# Mutating a minibinder against a DUF3791 domain-containing protein

The target is a DUF3791 domain-containing protein from Segatella copri.

Target sequence: MKQGNNRIQLPLEEIKLAFAASCVEGAARKLGVPYIEIYERMRKVDLINKFILPHYDTLHTESREYLIEDVIECLTNWEKKDR

Starting binder sequence: SEEEELAKEAEEMEEAVKERAEELAKISPEAAEKAAQLMAYYENERGYFEDKINNETDPEKRLQLYELYIFVLLQIDVKLDAYINKYEKEIAAQ

Predicted starting complex, target first:
Amino acid sequence: MKQGNNRIQLPLEEIKLAFAASCVEGAARKLGVPYIEIYERMRKVDLINKFILPHYDTLHTESREYLIEDVIECLTNWEKKDR
Amino acid sequence: SEEEELAKEAEEMEEAVKERAEELAKISPEAAEKAAQLMAYYENERGYFEDKINNETDPEKRLQLYELYIFVLLQIDVKLDAYINKYEKEIAAQ
Repeated sequence: MKQGNNRIQLPLEEIKLAFAASCVEGAARKLGVPYIEIYERMRKVDLINKFILPHYDTLHTESREYLIEDVIECLTNWEKKDR
Repeated sequence: SEEEELAKEAEEMEEAVKERAEELAKISPEAAEKAAQLMAYYENERGYFEDKINNETDPEKRLQLYELYIFVLLQIDVKLDAYINKYEKEIAAQ
């Protein structure tokens, strides 16, 4: 029953983090590559912290198919800029 | 084999988790406490999946266990990264 710092947000924070991990899985599955490969590509451009988590409110309402297409498109576009 | 490939992927994710936890622990005493909590959770999950995989005789189910384990490791590392960003932001705001 003890209330921690803004812990009312804890279930949503955990949901967003699980959502981000599911995006990694979905992208890996669609591209046919290992999870670690996609995850390392996303870390290199900081996709999770700068795209997926900030846009959770919009992204989580998309169909699974469109979501994964958006994630892959964003990853690919950000990798081109990071060259 | 596919199982060997998944096991290698899991090992790489385990190394990433350990490196991220070490990074988190350097930020502040509060961040170090959070890193220790997440590492304890990681070690518990590692032990659980090691036991389940070692006792599973169906090769297809073992692959599923590896994939689930890798997904758990991903969630842990995503949390580690989020806490790094949180505590770095808190230090910068001081």

All structures here are predictions, and effects on binding are judged from those models rather than measured.

## K79R

Binder K79, on helix 3, forms a salt bridge with target E14 and rests against target L17. What happens when arginine takes its place?

Predicted affinity is higher than for the starting design, so this becomes the reference, the design on which further mutations are built and judged. R79 keeps the lysine's contacts. Binder Y83 now hydrogen-bonds to E14 and meets target E13, although binder V78 leaves L17. Arginine's broad, charged tip may suit this acidic patch better.

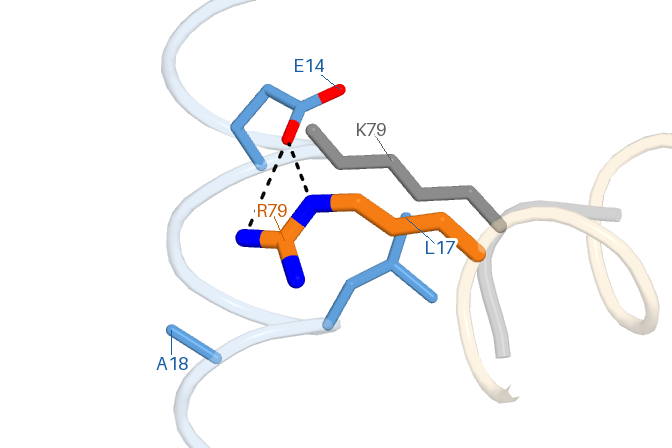
K79R beside target E14, L17 and A18, with the old side chain gray, the new one orange and target residues blue. Only one of the repeated predictions is pictured each time, with dashes for its possible hydrogen bonds; the text counts only contacts that most of the models share.

## E50L/D77L

Binder E50, on helix 2, makes no lasting target contact, while D77, on helix 3, lies against target Y39 and hydrogen-bonds to it. How do leucines fare at both positions?

The modelled interface improves greatly, and both mutations enter the reference. L77 lies against Y39, binder D81 takes up hydrogen bonding to that tyrosine, and L50 stays clear of the target. Covering an aromatic ring with leucine probably costs less than partly burying a charge there, though the effects of the mutations cannot be separated.

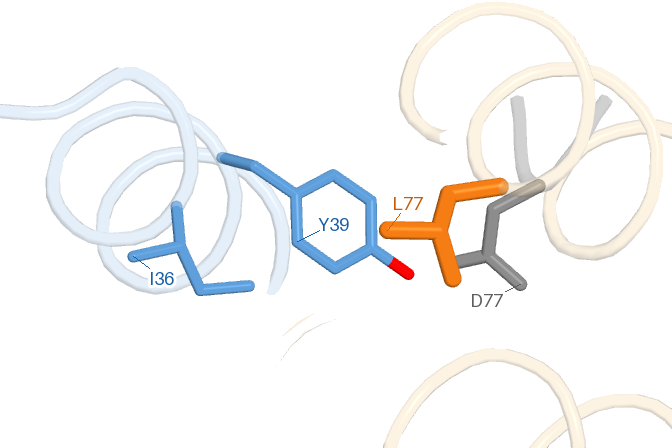
D77L near target I36 and Y39.

## E9V/F71K

Binder E9, on helix 1, touches target P34 and I36 and hydrogen-bonds to the backbone of Y35 and I36. Binder F71, on helix 3, sits against target E25 and Y35. Can valine and lysine stand in for them?

This design ranks far lower than the reference. V9 touches only P34, while K71 keeps the phenylalanine's neighbors. Losing the backbone hydrogen bonds, the aromatic ring or both could be responsible.

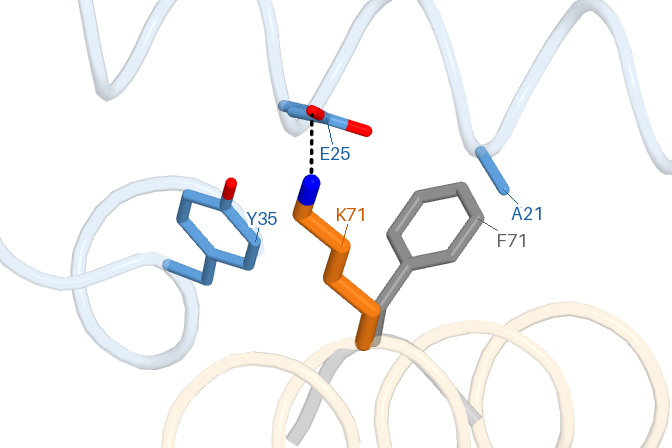
F71K among target A21, E25 and Y35.

## R79H/D81Q

Binder R79 pairs with target E14 and touches L17. Further along helix 3, D81 hydrogen-bonds to target Y39 and forms a salt bridge with R43. What follows from histidine and glutamine here?

The pair is expected to reduce affinity sharply. H79 still touches L17 and Q81 lies against R43, but the salt bridges and the hydrogen bond to Y39 are gone. Largely neutral side chains seem poor partners for these target charges.

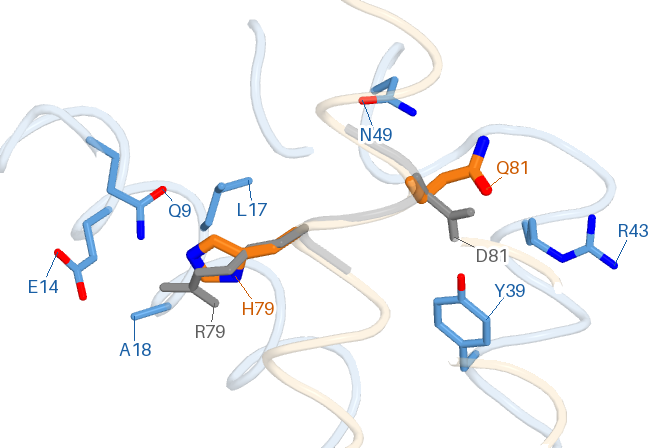
R79H/D81Q with target E14, L17, Y39, R43 and nearby residues.

## L74I/L77F

On helix 3, binder L74 nestles against target V24, Y35 and Y39, and L77 also covers Y39. How does this surface respond to other hydrophobic shapes?

Predicted affinity is much lower. The old contacts persist, and I74 additionally reaches target A21 while F77 reaches I36, so lost contacts offer no explanation. Isoleucine's early branch or phenylalanine's bulk may strain the fit.

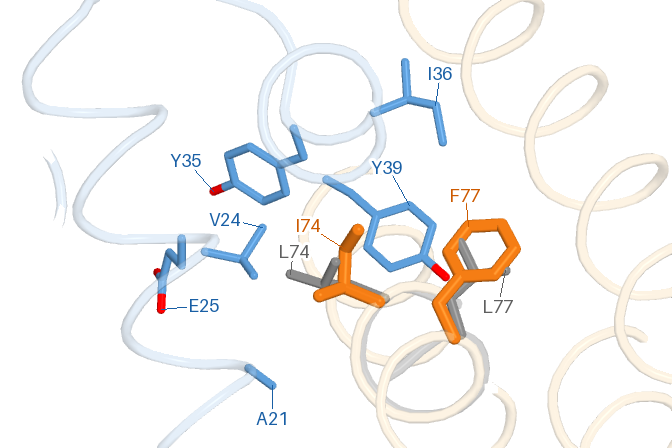
L74I/L77F against target A21, V24, Y35, I36 and Y39.

## Q75K

Binder Q75, on helix 3, leans on target A21. What does a lysine do there?

It is predicted to impair binding. K75 still meets A21, so the contacts leave the cause unclear. A positive charge may be unwelcome beside this small nonpolar residue.

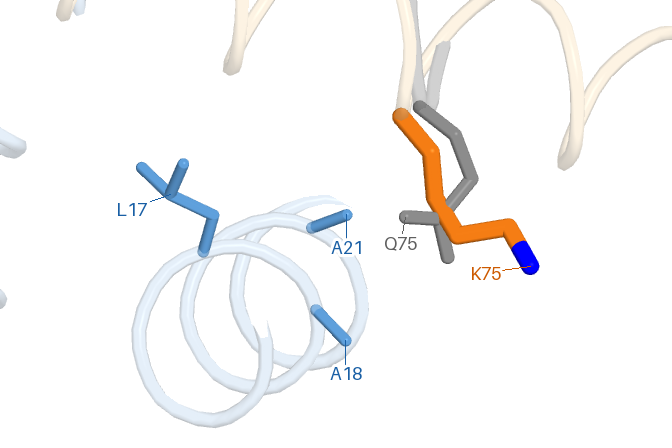
Q75K near target L17, A18 and A21.

## E23S/Q75K

Binder E23, on helix 1, forms a salt bridge with target R43, and Q75 touches target A21. What if serine at 23 accompanies lysine at 75?

Against the reference, the modelled interface deteriorates. S23 has no stable target contact, K75 shifts to target A18, and binder Y83 loses its hydrogen bond to target E14. Q75K already ranks lower alone, so the cost of the missing salt bridge is uncertain.

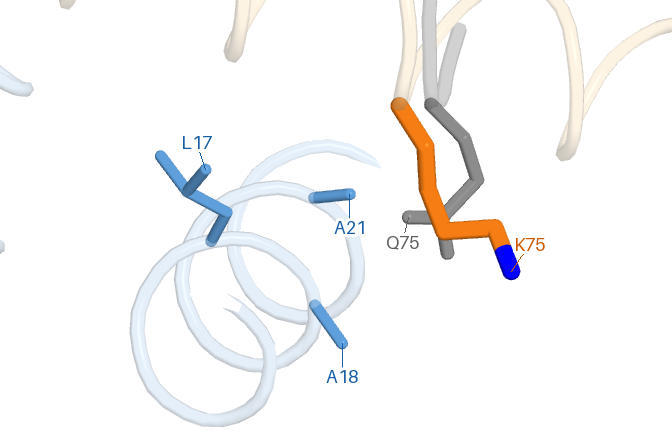
Q75K from the paired design, near target L17, A18 and A21.

## L74M

Binder L74 fits against target V24, Y35 and Y39. Does methionine serve the same purpose?

Predicted affinity is lower, even though M74 touches the same residues. Leucine's compact, branched end may fill this space better than a flexible, unbranched chain.

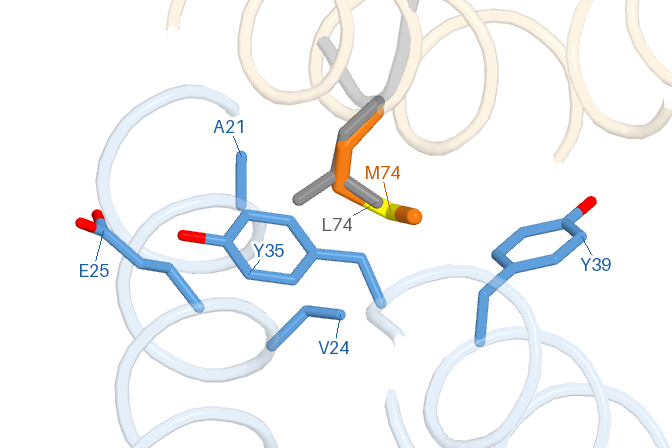
L74M among target A21, V24, E25, Y35 and Y39.

## E45S/L77A

Binder E45, on helix 2, has no persistent target contact, whereas L77 covers target Y39. What is the effect of shortening both?

The design ranks lower. S45 remains off the interface and A77 still touches Y39. A methyl group covers less of the ring, a plausible cause, although E45S may contribute.

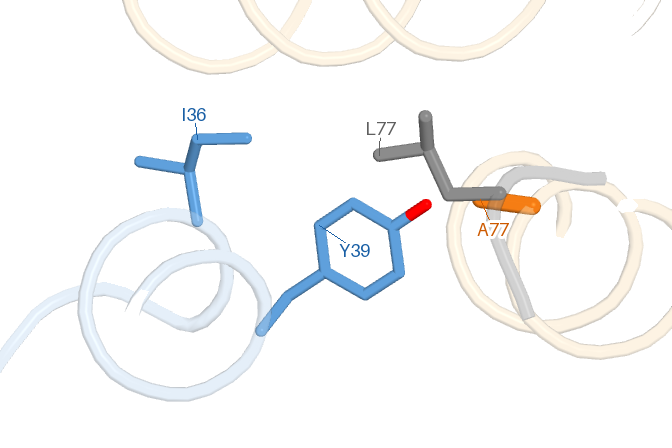
L77A near target I36 and Y39.

## R79K

Binder R79 pairs with target E14 and lies along L17. With leucines now at 50 and 77, how does the original lysine compare?

The reversal is expected to reduce affinity. K79 keeps the salt bridge but loses L17. Arginine ranks higher in both backgrounds, suggesting that its shape matters as well as its charge.

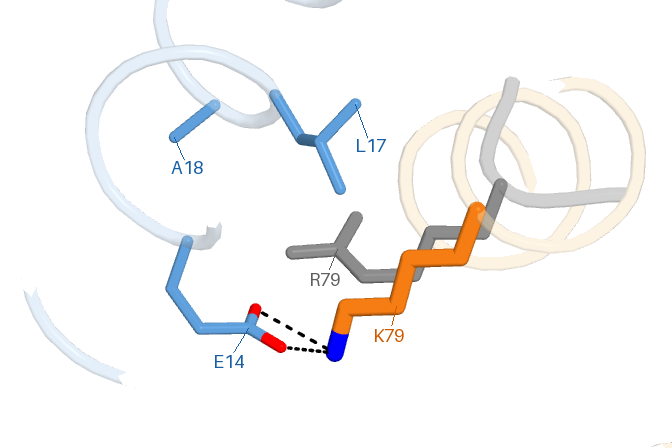
R79K beside target E14, L17 and A18.

## R20L/I70K

Binder R20, on helix 1, lies against the similarly charged target R43. Binder I70, on helix 3, touches target Y35. What comes of removing a positive charge at one site and adding one at the other?

The combination is predicted to improve binding and becomes the reference. L20 contacts target Y39 and R43, and K70 keeps Y35, though binder D81 loses its hydrogen bond to Y39. Relief of repulsion from R43 is a likely reason, but neither mutation is tested alone.

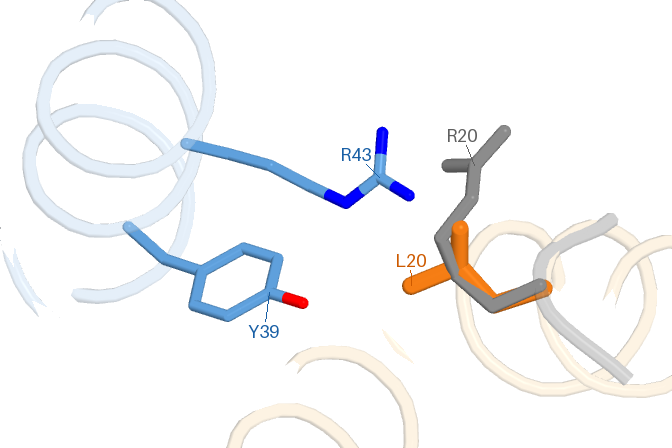
R20L next to target Y39 and R43.

## L74A/L77K

Binder L74 now contacts target V24, E25, Y35 and Y39, while L77 lies against Y39 and makes a backbone hydrogen bond with it. How do alanine and lysine fare in their places?

The design ranks far lower, and its position on the target cannot be predicted reliably, so the new contacts are unknown. Hollowing out the hydrophobic center while placing a charge beside it could plausibly undo the fit.

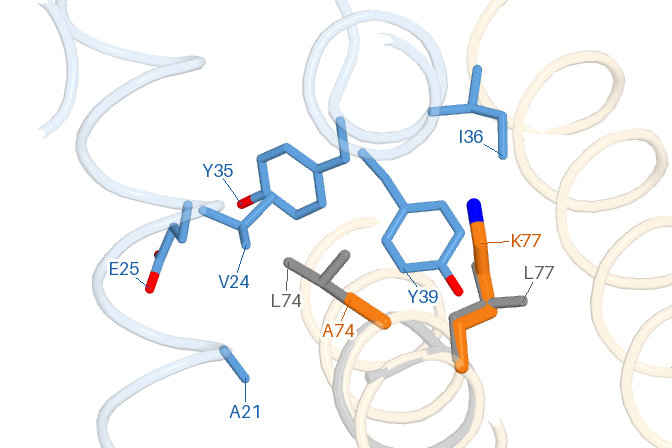
L74A/L77K laid onto the reference's pose, near target V24, Y35, I36 and Y39.

## E9M

Binder E9 touches target P34 and hydrogen-bonds to the backbone of Y35 and I36. What changes with a long, nonpolar methionine?

The modelled interface deteriorates markedly. M9 retains P34 but makes no hydrogen bonds to that backbone. Exposed amides near the start of a helix welcome a carboxylate, which probably explains the preference for glutamate.

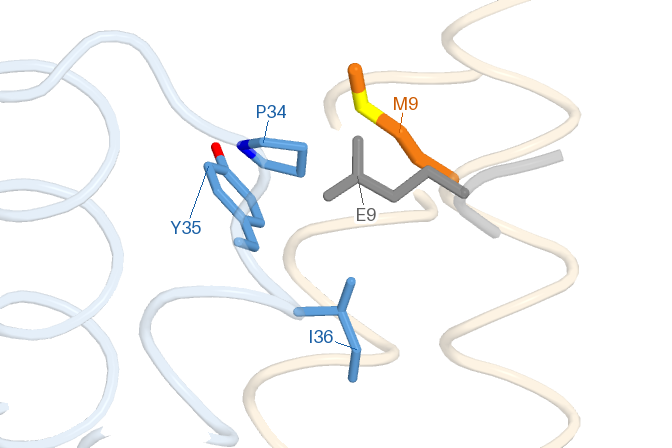
E9M beside target P34, Y35 and I36.

## L74Q/D81E

Binder L74 sits among target V24, E25, Y35 and Y39. Binder D81 touches target Y39, pairs with R43 and hydrogen-bonds to N49, close to the acidic D46. What do glutamine and a longer acid bring?

Predicted affinity is far lower, and the model settles on no trustworthy placement. A polar amide may suit the hydrophobic site poorly, or the longer acid may upset its polar network. This design cannot distinguish the two.

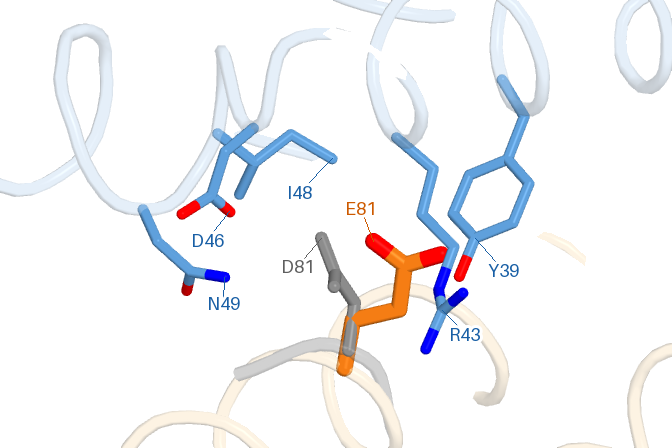
D81E laid onto the reference's pose, near target Y39, R43, D46, I48 and N49.

## E9L

Binder E9 meets target P34 and the backbone of Y35 and I36. How does leucine behave here?

It is predicted to impair binding severely. Like valine and methionine, L9 touches P34 without making the backbone hydrogen bonds. Nonpolar contact apparently cannot replace them.

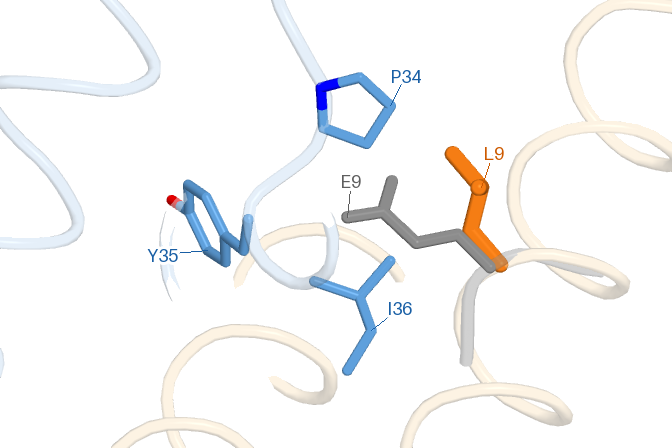
E9L beside target P34, Y35 and I36.

## N54K

Binder N54, on helix 2, makes no regular contact with the target. Does adding a charge there matter?

Predicted affinity is essentially unchanged, and the reference keeps N54. K54 also stays away from the target, which fits the neutral result.

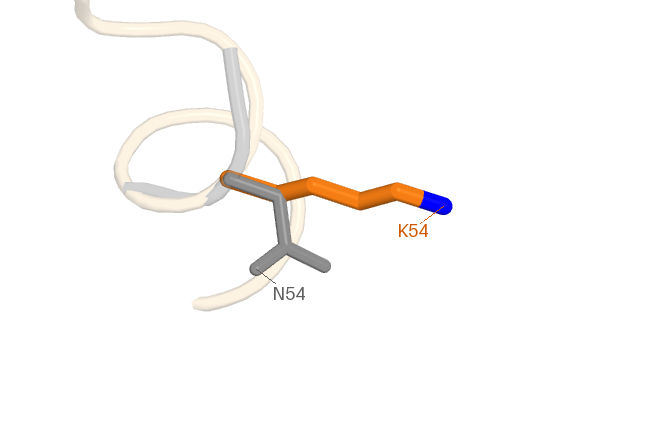
N54K, with no target residue close enough to draw.

## L68E

Binder L68 is on helix 3 but has no sustained target contact. What does glutamate do in its place?

The mutation is expected to enhance affinity and joins the reference. E68 makes no sustained contact either, so direct interactions do not explain the gain. An effect on the binder's own surface or helix is possible.

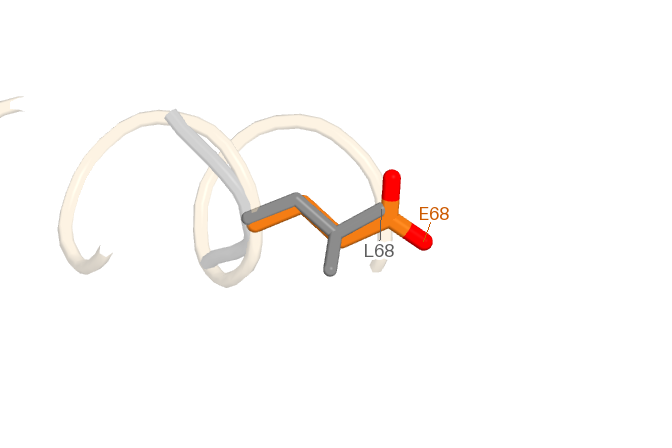
L68E, with no target residue close enough to draw.

## E12A/A82V

Binder E12, on helix 1, only grazes target I36, and A82, on helix 3, just brushes target L17, N49 and L53. What happens when the first shrinks and the second grows?

The design ranks about level with the reference and is not carried forward. V82 settles against L17 and L53, while A12 has no lasting contact and binder Y83 loses its hydrogen bond to target E14. Gains and losses may cancel.

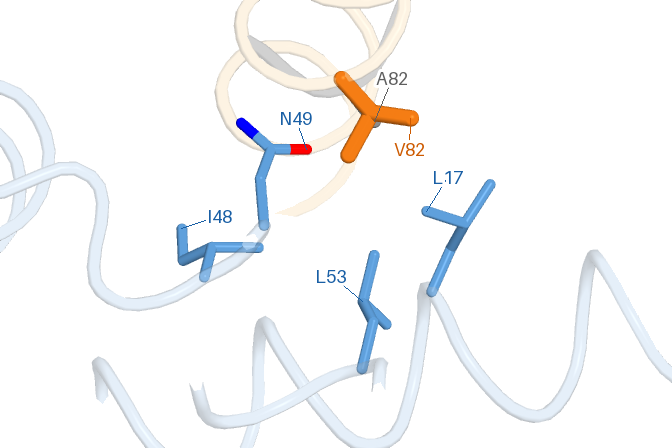
A82V among target L17, I48, N49 and L53.

## Q75V

Binder Q75 rests on target A21. How does a short, branched valine compare?

Predicted affinity is much lower. V75 scarcely reaches A21, binder L20 loses target Y39 and R43, and binder V78 loses target I48, despite some new contacts elsewhere. Since lysine also ranks lower, glutamine may offer a useful combination of reach and neutrality.

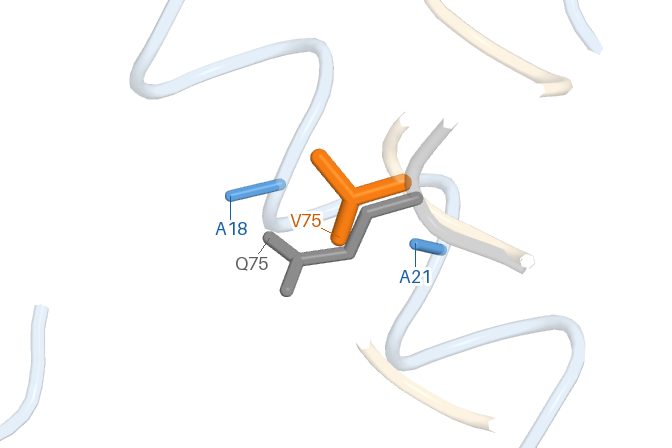
Q75V near target A18 and A21.

## The resulting design

The best design overall carries R20L/E50L/L68E/I70K/D77L/K79R. It ranks far higher than the starting binder, and its interface is modelled with confidence.

Final binder sequence: SEEEELAKEAEEMEEAVKELAEELAKISPEAAEKAAQLMAYYENERGYFLDKINNETDPEKRLQLYEEYKFVLLQILVRLDAYINKYEKEIAAQ

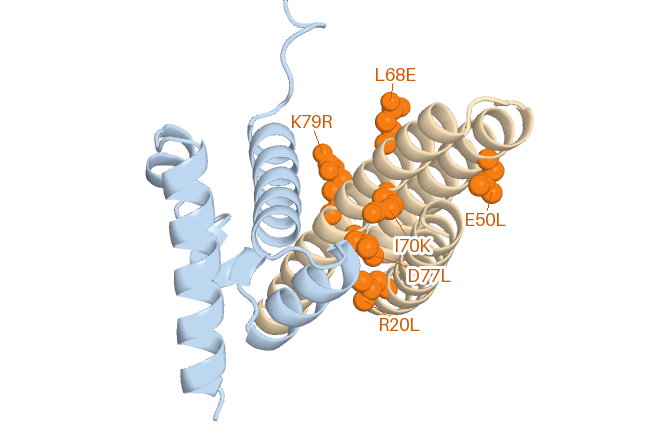
The whole final complex, with the target pale blue, the binder pale orange and side chains that differ from the start as orange spheres.

## What this target wants from a binder

The predictions favor a hydrophobic center on binder helix 3, with L74 against target V24, Y35 and Y39, and L77 over Y39. Binder F71 and V78 flank them, both touching target A21. Shape appears to matter: even methionine at 74 ranks lower, as do paired changes that make 77 smaller, bulkier or positively charged.

Around this center, the models favor specific polar partners. Binder position 9 needs a hydrogen-bond acceptor such as glutamate for the target backbone at Y35, and position 75 does best with glutamine. Binder R79 pairs with target E14, and D81 with target R43 and N49. Binder E67 also pairs with target R29, though it is never varied. L20 and K70 are favored as a pair, while the benefit of E68 remains unexplained.

The predictions argue against nonpolar residues at binder position 9, lysine or valine at 75, and neutralizing 79 and 81 together. A positive charge facing target R43 is probably also best avoided.